The site on this target, a bacterial kinase, poses a mixed chemical problem. One helix shows positive charge at one end and a greasy stripe along the rest, and beside it lies a loop whose backbone offers hydrogen bonds. A binder has to satisfy all three at once. No laboratory binding data enter this document: structures and outcomes alike are computed, and every effect is a prediction.

Target sequence: MEAVILIGIQASGKSSFCRDRFYNTHIRINLDMLKTRHREAILVQACLDAQQRFVVDNTNPTPADRARYILPAKENRFRVVGYYFQSVVEDCKRRNAQRQGKQVIPVPGILATHKKLVLPRWDEGFDALYYVKMGANYSFIVKEWNQYSKG

Starting binder, 81 residues: DDDDDDDDDDGEDPADDIADIAEALYGQALENYNPDAPLALAKKLMKAYAREFADEEDEPEVREELERMREIVRKLRELIR

Predicted structure:
Amino acid sequence: MEAVILIGIQASGKSSFCRDRFYNTHIRINLDMLKTRHREAILVQACLDAQQRFVVDNTNPTPADRARYILPAKENRFRVVGYYFQSVVEDCKRRNAQRQGKQVIPVPGILATHKKLVLPRWDEGFDALYYVKMGANYSFIVKEWNQYSKG
Amino acid sequence: DDDDDDDDDDGEDPADDIADIAEALYGQALENYNPDAPLALAKKLMKAYAREFADEEDEPEVREELERMREIVRKLRELIR
């Protein structure tokens, strides 16, 4: 079974990538949807108990944020896969400004998340790590975590 | 969004949390147009809740929550059919 951890600031493409790759096969775990960490933990545990693949579509900027999912997933013998999304503030601010209405995130929130952002490391417990950037026409370029593996 | 909050107490009762999770699964199924996994998980949560609170079946809160969850499961089934 697979636990996918998405990593990146707001408007870095995580939710769109999740929709493209995981909507048919994975339960989406998203704190904005669930409102509380308590509900999030219940849903994560339900996925683990059911042997249900899931994707954590949160910003997950720090190792502590990611450990919330990695540790219980590893204990339950899930394969842990990380996707780090290119988090260039100027690009994300531009994409965020193009959002509709209430979906627009205040820029200070993007900046605060970027300030916290720590690149993922293999010693966090990932079985696979990828680097993702948005290409032309809402496409995604996905590369193996070669350039960041020296960490 | 999704900065660390230690514990937001939106519900006072674990039963409320489980039905709210099931509602979120229904919302996800509407967006994902694939309700199979959300439906399966919502049914599992409902069964686990019913087992856990079997001795409290007479409690109005437990009855109401089970009915809320059954309605959510019914709505998820409609998305498949």

On the target, Arg37, His38 and Arg39 supply the polar end of the helix, while Ile42, Leu43, Ala46 and Ala50 form the greasy stripe, with Ile27 alongside. The loop runs from Tyr23 to His26. The starting binder brings Asp17 and Asp20 to Arg39, lays Ile21, Leu25, Leu41 and Leu45 along the stripe, and points Gln28, Asn32 and Asn34 towards the loop and its edge.

Design 1: D2N, D17Y, L25F

Does combining D2N, D17Y and L25F leave binding intact? Binder Asp2 sits in the loose acidic tail, touching nothing steadily. Asp17, on the first helix, hydrogen-bonds to target His38 and forms a salt bridge with Arg39. Leu25, further along that helix, packs against Ile27 and Leu43.

Result: No, the trio is predicted to impair binding, and the starting design remains the running best. The model no longer places the binder reliably, so there are no new contacts to read. Losing Asp17's negative charge opposite Arg39 may contribute, but the three mutations are not separated.

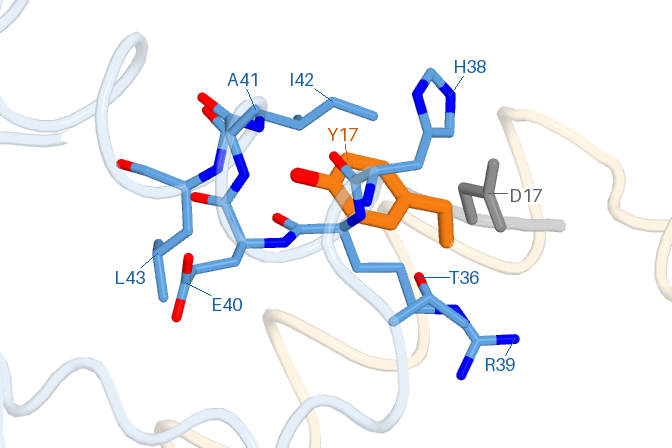
D17Y, with the old side chain in gray, the new one in orange and target residues including His38 and Arg39 in blue. Each close-up shows one of several predicted models, with close polar atoms joined by dashes; the text goes by what most predictions agree on, which may be fewer bonds.

Design 2: Y33E, L41M

Does the pair Y33E and L41M hurt the binder's binding? Tyr33, in the loop between the binder's helices, only grazes target Asn24. Leu41, on the second helix, packs on Ile27, Leu43 and Ala46.

Result: No, it is predicted to help, and both mutations join the running best. Met41 now reaches Cys47 and Gln52 while keeping Leu43 and Ala46, though it leaves Ile27. The binder also shifts, and Gln28 gains hydrogen bonds to the backbone of Tyr23 and His26. Met's long, flexible side chain plausibly suits this stretch, but the pair shares the credit.

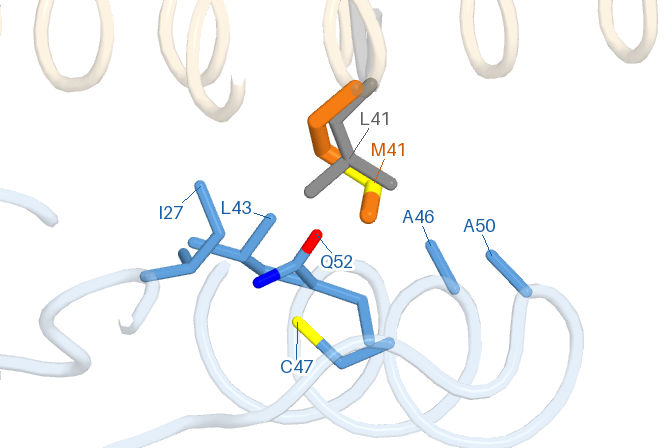
L41M beside target residues Leu43, Ala46, Cys47 and Gln52.

Design 3: D20L, E31D

Quick question: do D20L and E31D make the binder bind the target better? Asp20 forms a salt bridge with target Arg39. Glu31, near the end of the first helix, has one with Arg19 and also packs on Tyr23.

Result: No, predicted binding stays about the same, and the running best is unchanged. Both salt bridges disappear, yet Leu20 still packs on Arg39 and Asp31 on Tyr23. That remaining packing may cushion the loss of charge pairing.

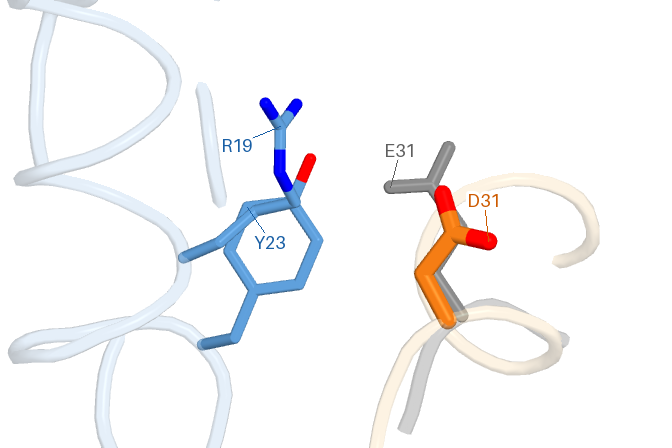
E31D beside target residues Arg19 and Tyr23.

Design 4: I21L

Does I21L help or hurt? Ile21 sits mid-helix on the binder, packed among target Leu34, Arg39, Ile42 and Leu43.

Result: It hurts, by a large predicted margin, and Ile21 stays. The model loses its reliable placement of the binder, so no new contacts can be read. Leu is as greasy as Ile and the same size, so the likely problem is shape: Ile branches next to the backbone, Leu one carbon further out.

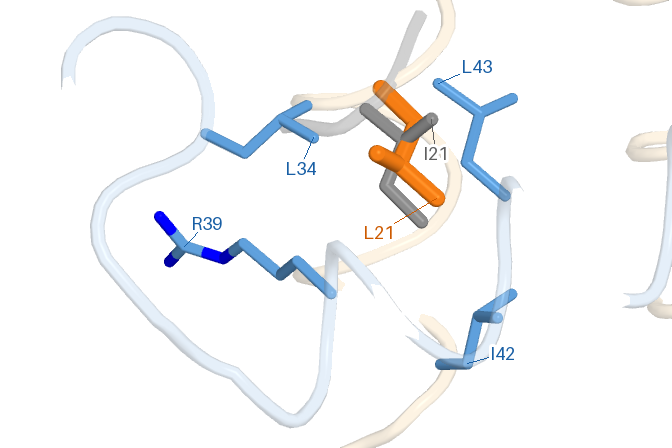
I21L beside target residues Leu34, Arg39, Ile42 and Leu43.

Design 5: E52R

Does E52R leave binding intact? Glu52 lies on the binder's second helix, without a steady target contact. The mutation swaps a negative charge for a positive one.

Result: Yes, and it is predicted to improve it, so E52R joins the running best. Arg52 makes no steady target contact either. The binder shifts slightly and Asn34 stops packing on Asn24. The contacts do not explain the gain.

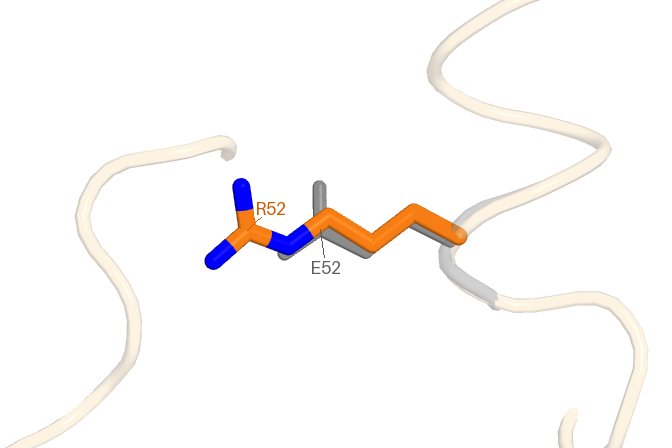
E52R, with no target residue close enough to be drawn.

Design 6: L45I

Does L45I hurt the binder's binding? Leu45, on the second helix, lies lightly against target Ile42, Leu43 and Ala46.

Result: Yes, it is predicted to hurt, and Leu45 stays. Ile45 actually packs more firmly on Ala46, so the contact list does not account for the loss. Since both residues are greasy, side-chain shape is a likelier cause than polarity.

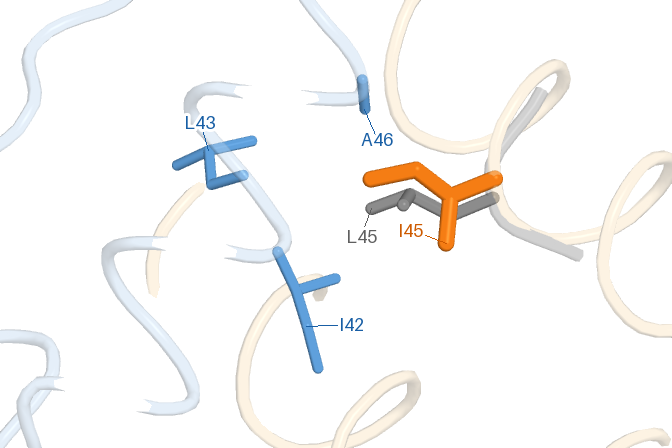
L45I beside target residues Ile42, Leu43 and Ala46.

Design 7: I21V, N32S, A37M

Quick question: do I21V, N32S and A37M together make the binder bind the target better? Ile21 packs on Leu34, Arg39, Ile42 and Leu43. Asn32, in the loop, hydrogen-bonds to the backbone of Tyr23 and packs on that residue. Ala37, at the start of the second helix, just brushes Ile27 and Gln52.

Result: Yes, predicted binding goes up, and all three join the running best. Val21 keeps all four of Ile21's neighbors. Ser32 keeps the Tyr23 hydrogen bond and adds one to Asn24. Met37 packs on Asn24, Thr25, His26, Ile27 and Gln52, plausibly because it is so much larger than Ala. No single mutation can claim the gain.

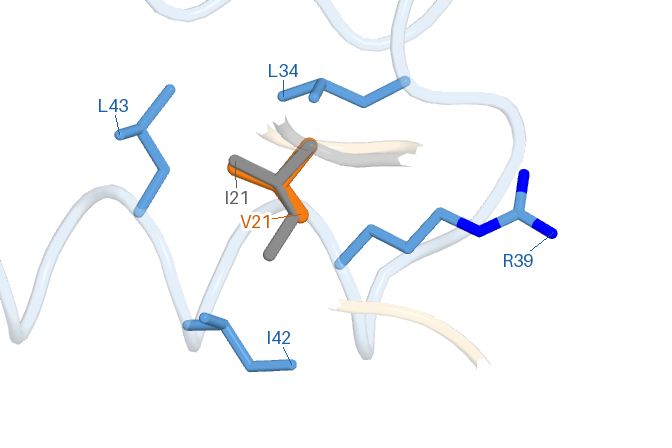
I21V beside target residues Leu34, Arg39, Ile42 and Leu43.

Design 8: D2N

Does D2N help or hurt? Asp2 is in the acidic tail, away from any steady contact, and here it changes alone.

Result: Neither, by prediction, and Asp2 stays. Asn2 also finds no steady partner. Elsewhere Asp16 gains a hydrogen bond to His38, while Asp17 loses its packing there. A residue that touches nothing has little to lose with its charge.

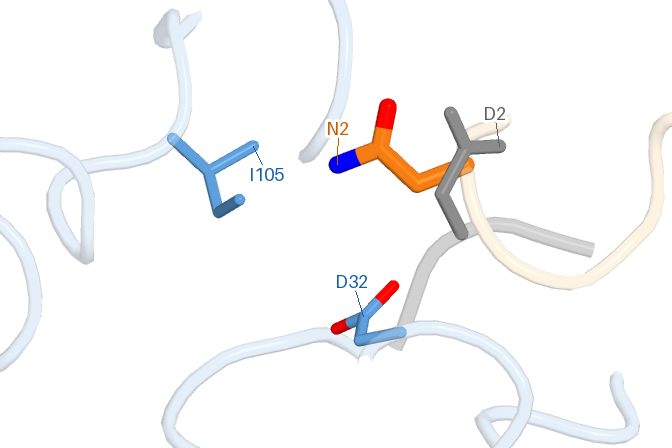
D2N with target residues Asp32 and Ile105.

Design 9: D1Y

Does D1Y leave binding intact? Asp1 is the binder's first residue and has no steady target contact. The mutation trades charge for a large aromatic ring.

Result: Yes, predicted binding is essentially untouched, and Asp1 stays. Tyr1 finds no steady contact, so its ring probably has nothing to pack against.

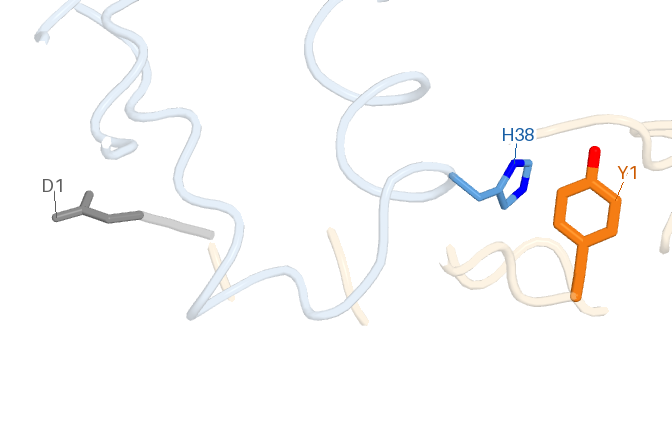
D1Y with target residue His38, the old binder laid onto the new pose.

Design 10: D1A

Does D1A hurt the binder's binding? The same free end now loses its charge and most of its side chain.

Result: No, predicted binding is essentially unchanged, and the running best stands. The binder shifts, and Ala1 comes only lightly against target Ser15. So small a side chain offers little surface to hold on with.

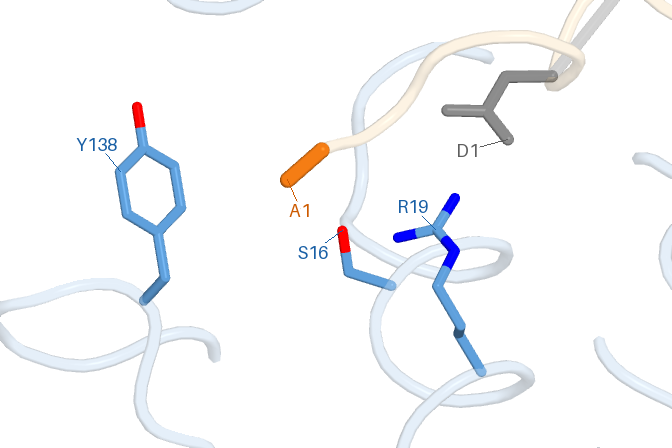
D1A with target residues Ser16, Arg19 and Tyr138, the old binder laid onto the new pose.

Design 11: D2E

Quick question: does D2E make the binder bind the target better? Asp2 has no steady contact, and Glu keeps its negative charge on a longer side chain.

Result: No, predicted binding stays about the same, and Asp2 is kept. Glu2 reaches no steady partner, and Gln28 no longer packs on Arg28. With the charge preserved, little of the chemistry changes.

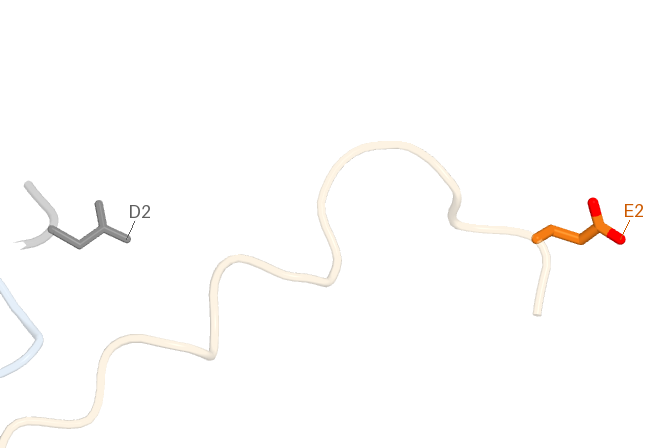
D2E, with no target residue close enough to be drawn and the old binder laid onto the new pose.

Design 12: D3F, D5H

Do D3F and D5H help or hurt? Both positions lie in the binder's tail. Asp3 touches nothing steadily, and Asp5 only grazes target Arg37.

Result: Neither, by prediction, and the running best is unchanged. The binder shifts: Phe3 packs on Pro106 and His5 on Ile105, while Asp17 loses its packing on His38. The new ring contacts may simply offset what is lost elsewhere.

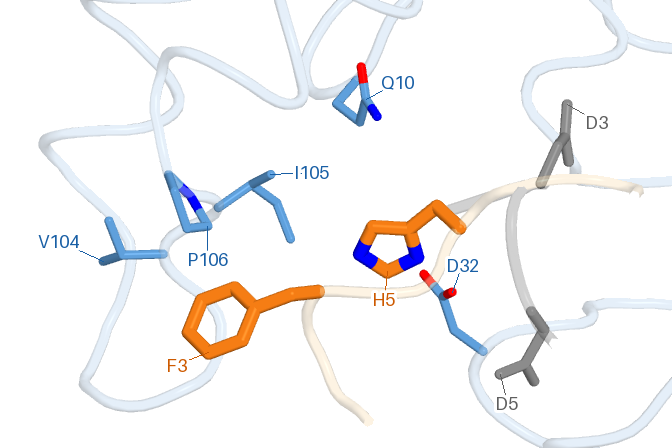
D3F and D5H with target residues including Ile105 and Pro106, the old binder laid onto the new pose.

Design 13: D20Q, P38S, L45E

Does combining D20Q, P38S and L45E leave binding intact? Asp20 forms a salt bridge with Arg39, Pro38 lies lightly against Ile27, and Leu45 packs on Ala46.

Result: No, it is predicted to impair binding badly, and all three old residues stay. The binder's placement becomes unreliable, leaving no contacts to compare. A charged Glu45 facing greasy Ala46 is a plausible culprit, but the mutations are not separated.

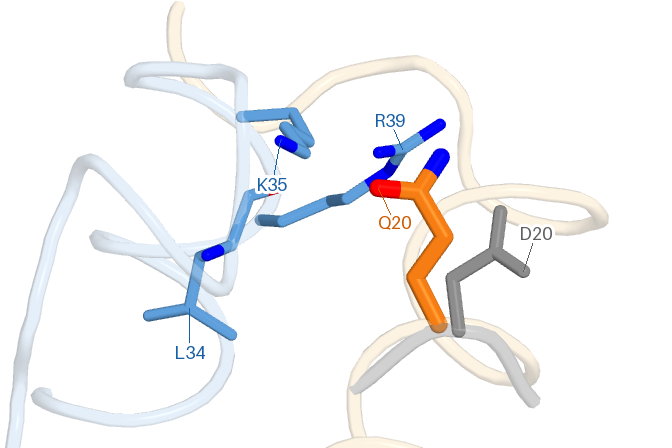
D20Q with target residues Leu34, Lys35 and Arg39, laid onto the earlier pose.

Design 14: V21A, L25I

Do V21A and L25I hurt the binder's binding? Val21 packs on Leu34, Arg39, Ile42 and Leu43, and Leu25 on Ile27 and Leu43.

Result: Yes, the predicted harm is large, and Val21 and Leu25 stay. Again the model finds no dependable placement. Ala21 probably fills too little of the greasy pocket, though L25I may share the blame.

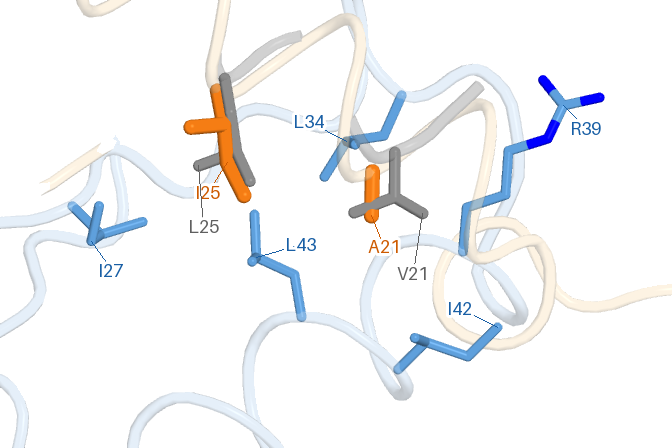
V21A and L25I with target residues Ile27, Leu34, Arg39, Ile42 and Leu43.

Design 15: E33K

Quick question: does E33K make the binder bind the target better? Glu33, in the loop, hydrogen-bonds to target Asn24 through its own backbone.

Result: No, predicted binding stays about the same, and Glu33 is kept. Lys33 keeps that hydrogen bond and adds packing on Asn24. A bond made by the backbone need not depend on the side chain's charge, which fits the small effect.

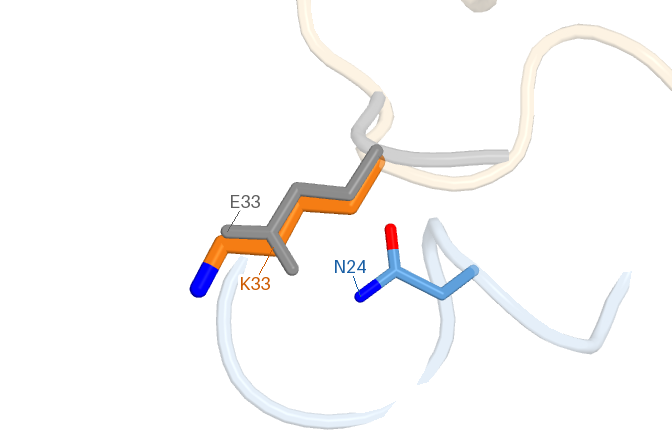
E33K beside target residue Asn24.

Design 16: D1E, A24L

Do D1E and A24L help or hurt? Asp1 has no steady contact. Ala24, on the first helix, packs on target Leu34.

Result: They hurt, by prediction, and the running best stands. Leu24 packs on Met33 as well as Leu34, but the binder shifts and Leu25 comes away from Leu43. The bulkier Leu24 may be pushing its neighbor off, although D1E is not ruled out.

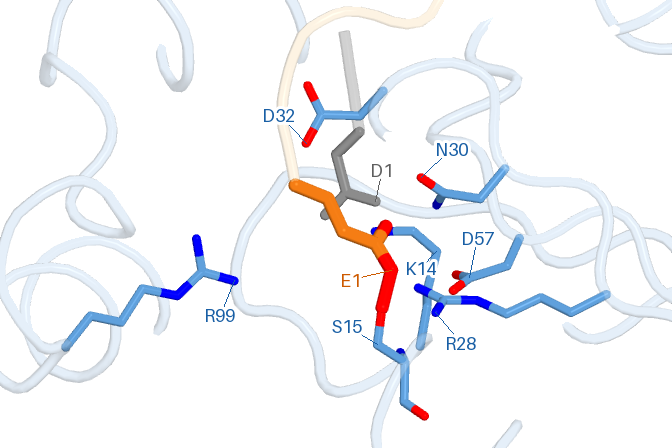
D1E with target residues including Ser15 and Arg99.

Design 17: D1G

Does D1G leave binding intact? Asp1 still touches nothing steadily, and Gly removes its side chain altogether.

Result: Yes, predicted binding is essentially untouched, and Asp1 stays. The binder shifts, but Gly1 makes no steady contact. Removing a side chain that has no partner plausibly costs little.

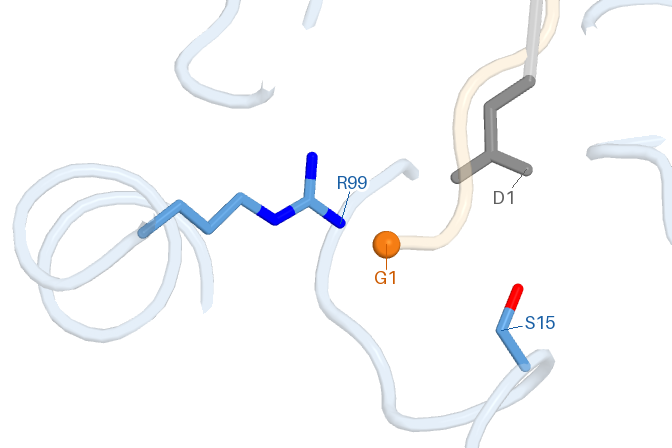
D1G with target residues Ser15 and Arg99, the old binder laid onto the new pose.

Design 18: D5H, A15L

Does the pair D5H and A15L hurt the binder's binding? Asp5 grazes Arg37 from the tail. Ala15, at the start of the first helix, has no steady contact.

Result: No, predicted binding is essentially unchanged, and neither mutation is kept. His5 finds no steady contact, Leu15 just reaches Ile42, and Asp16 gains a hydrogen bond to His38. Such light contacts probably add little.

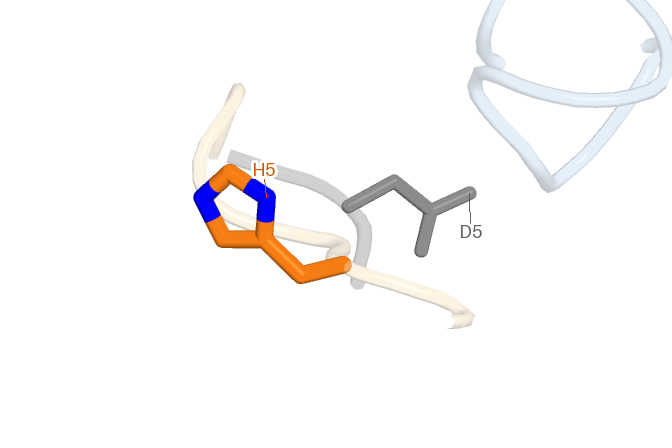
D5H, with no target residue close enough to be drawn and the old binder laid onto the new pose.

The overall best

The best design is the one reached with I21V, N32S and A37M, on top of Y33E, L41M and E52R. Its predicted binding is far better than the starting design's.

Final binder: DDDDDDDDDDGEDPADDIADVAEALYGQALESENPDMPLAMAKKLMKAYARRFADEEDEPEVREELERMREIVRKLRELIR

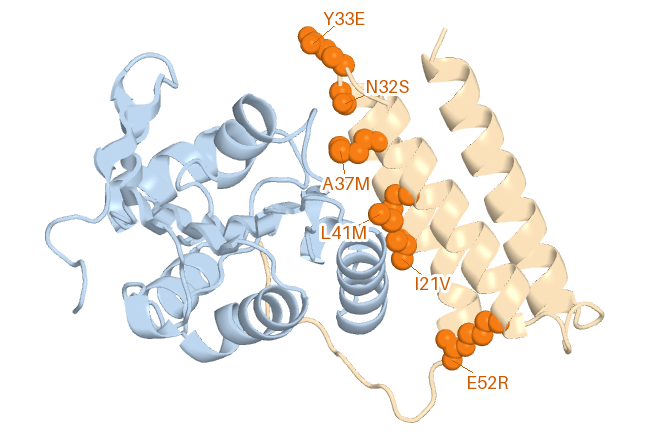
The whole final complex, with the target in pale blue, the binder in pale orange and the side chains that differ from the start as orange spheres.

What this target wants from a binder

The predictions favor a first helix that is acidic at one end and greasy further along. Asp17 and Asp20 both pair with Arg39. Asp20 looks replaceable by Leu, while Asp17 has been changed only within a losing trio. Position 21 wants a side chain branched next to the backbone, Ile or Val: Leu fails there alone, and Ala fails in a pair. Leu25 is best left alone, since Phe and Ile both appear only in losing combinations. Ala24 is best kept small, with the same caution.

On the second helix, the predictions favor long, flexible Met at 37 and 41, though each arrives with other mutations. Leu45 should stay: Ile loses there alone, and Glu belongs to a losing trio. Arg52 helps for reasons the contacts do not show.

Facing the loop, Gln28, Ser32 and Asn34 supply hydrogen bonds and are worth keeping, while position 33 accepts either charge. The tail tolerates most changes and repays little effort. Above all, avoid reshaping the greasy side chains that already fit the helix.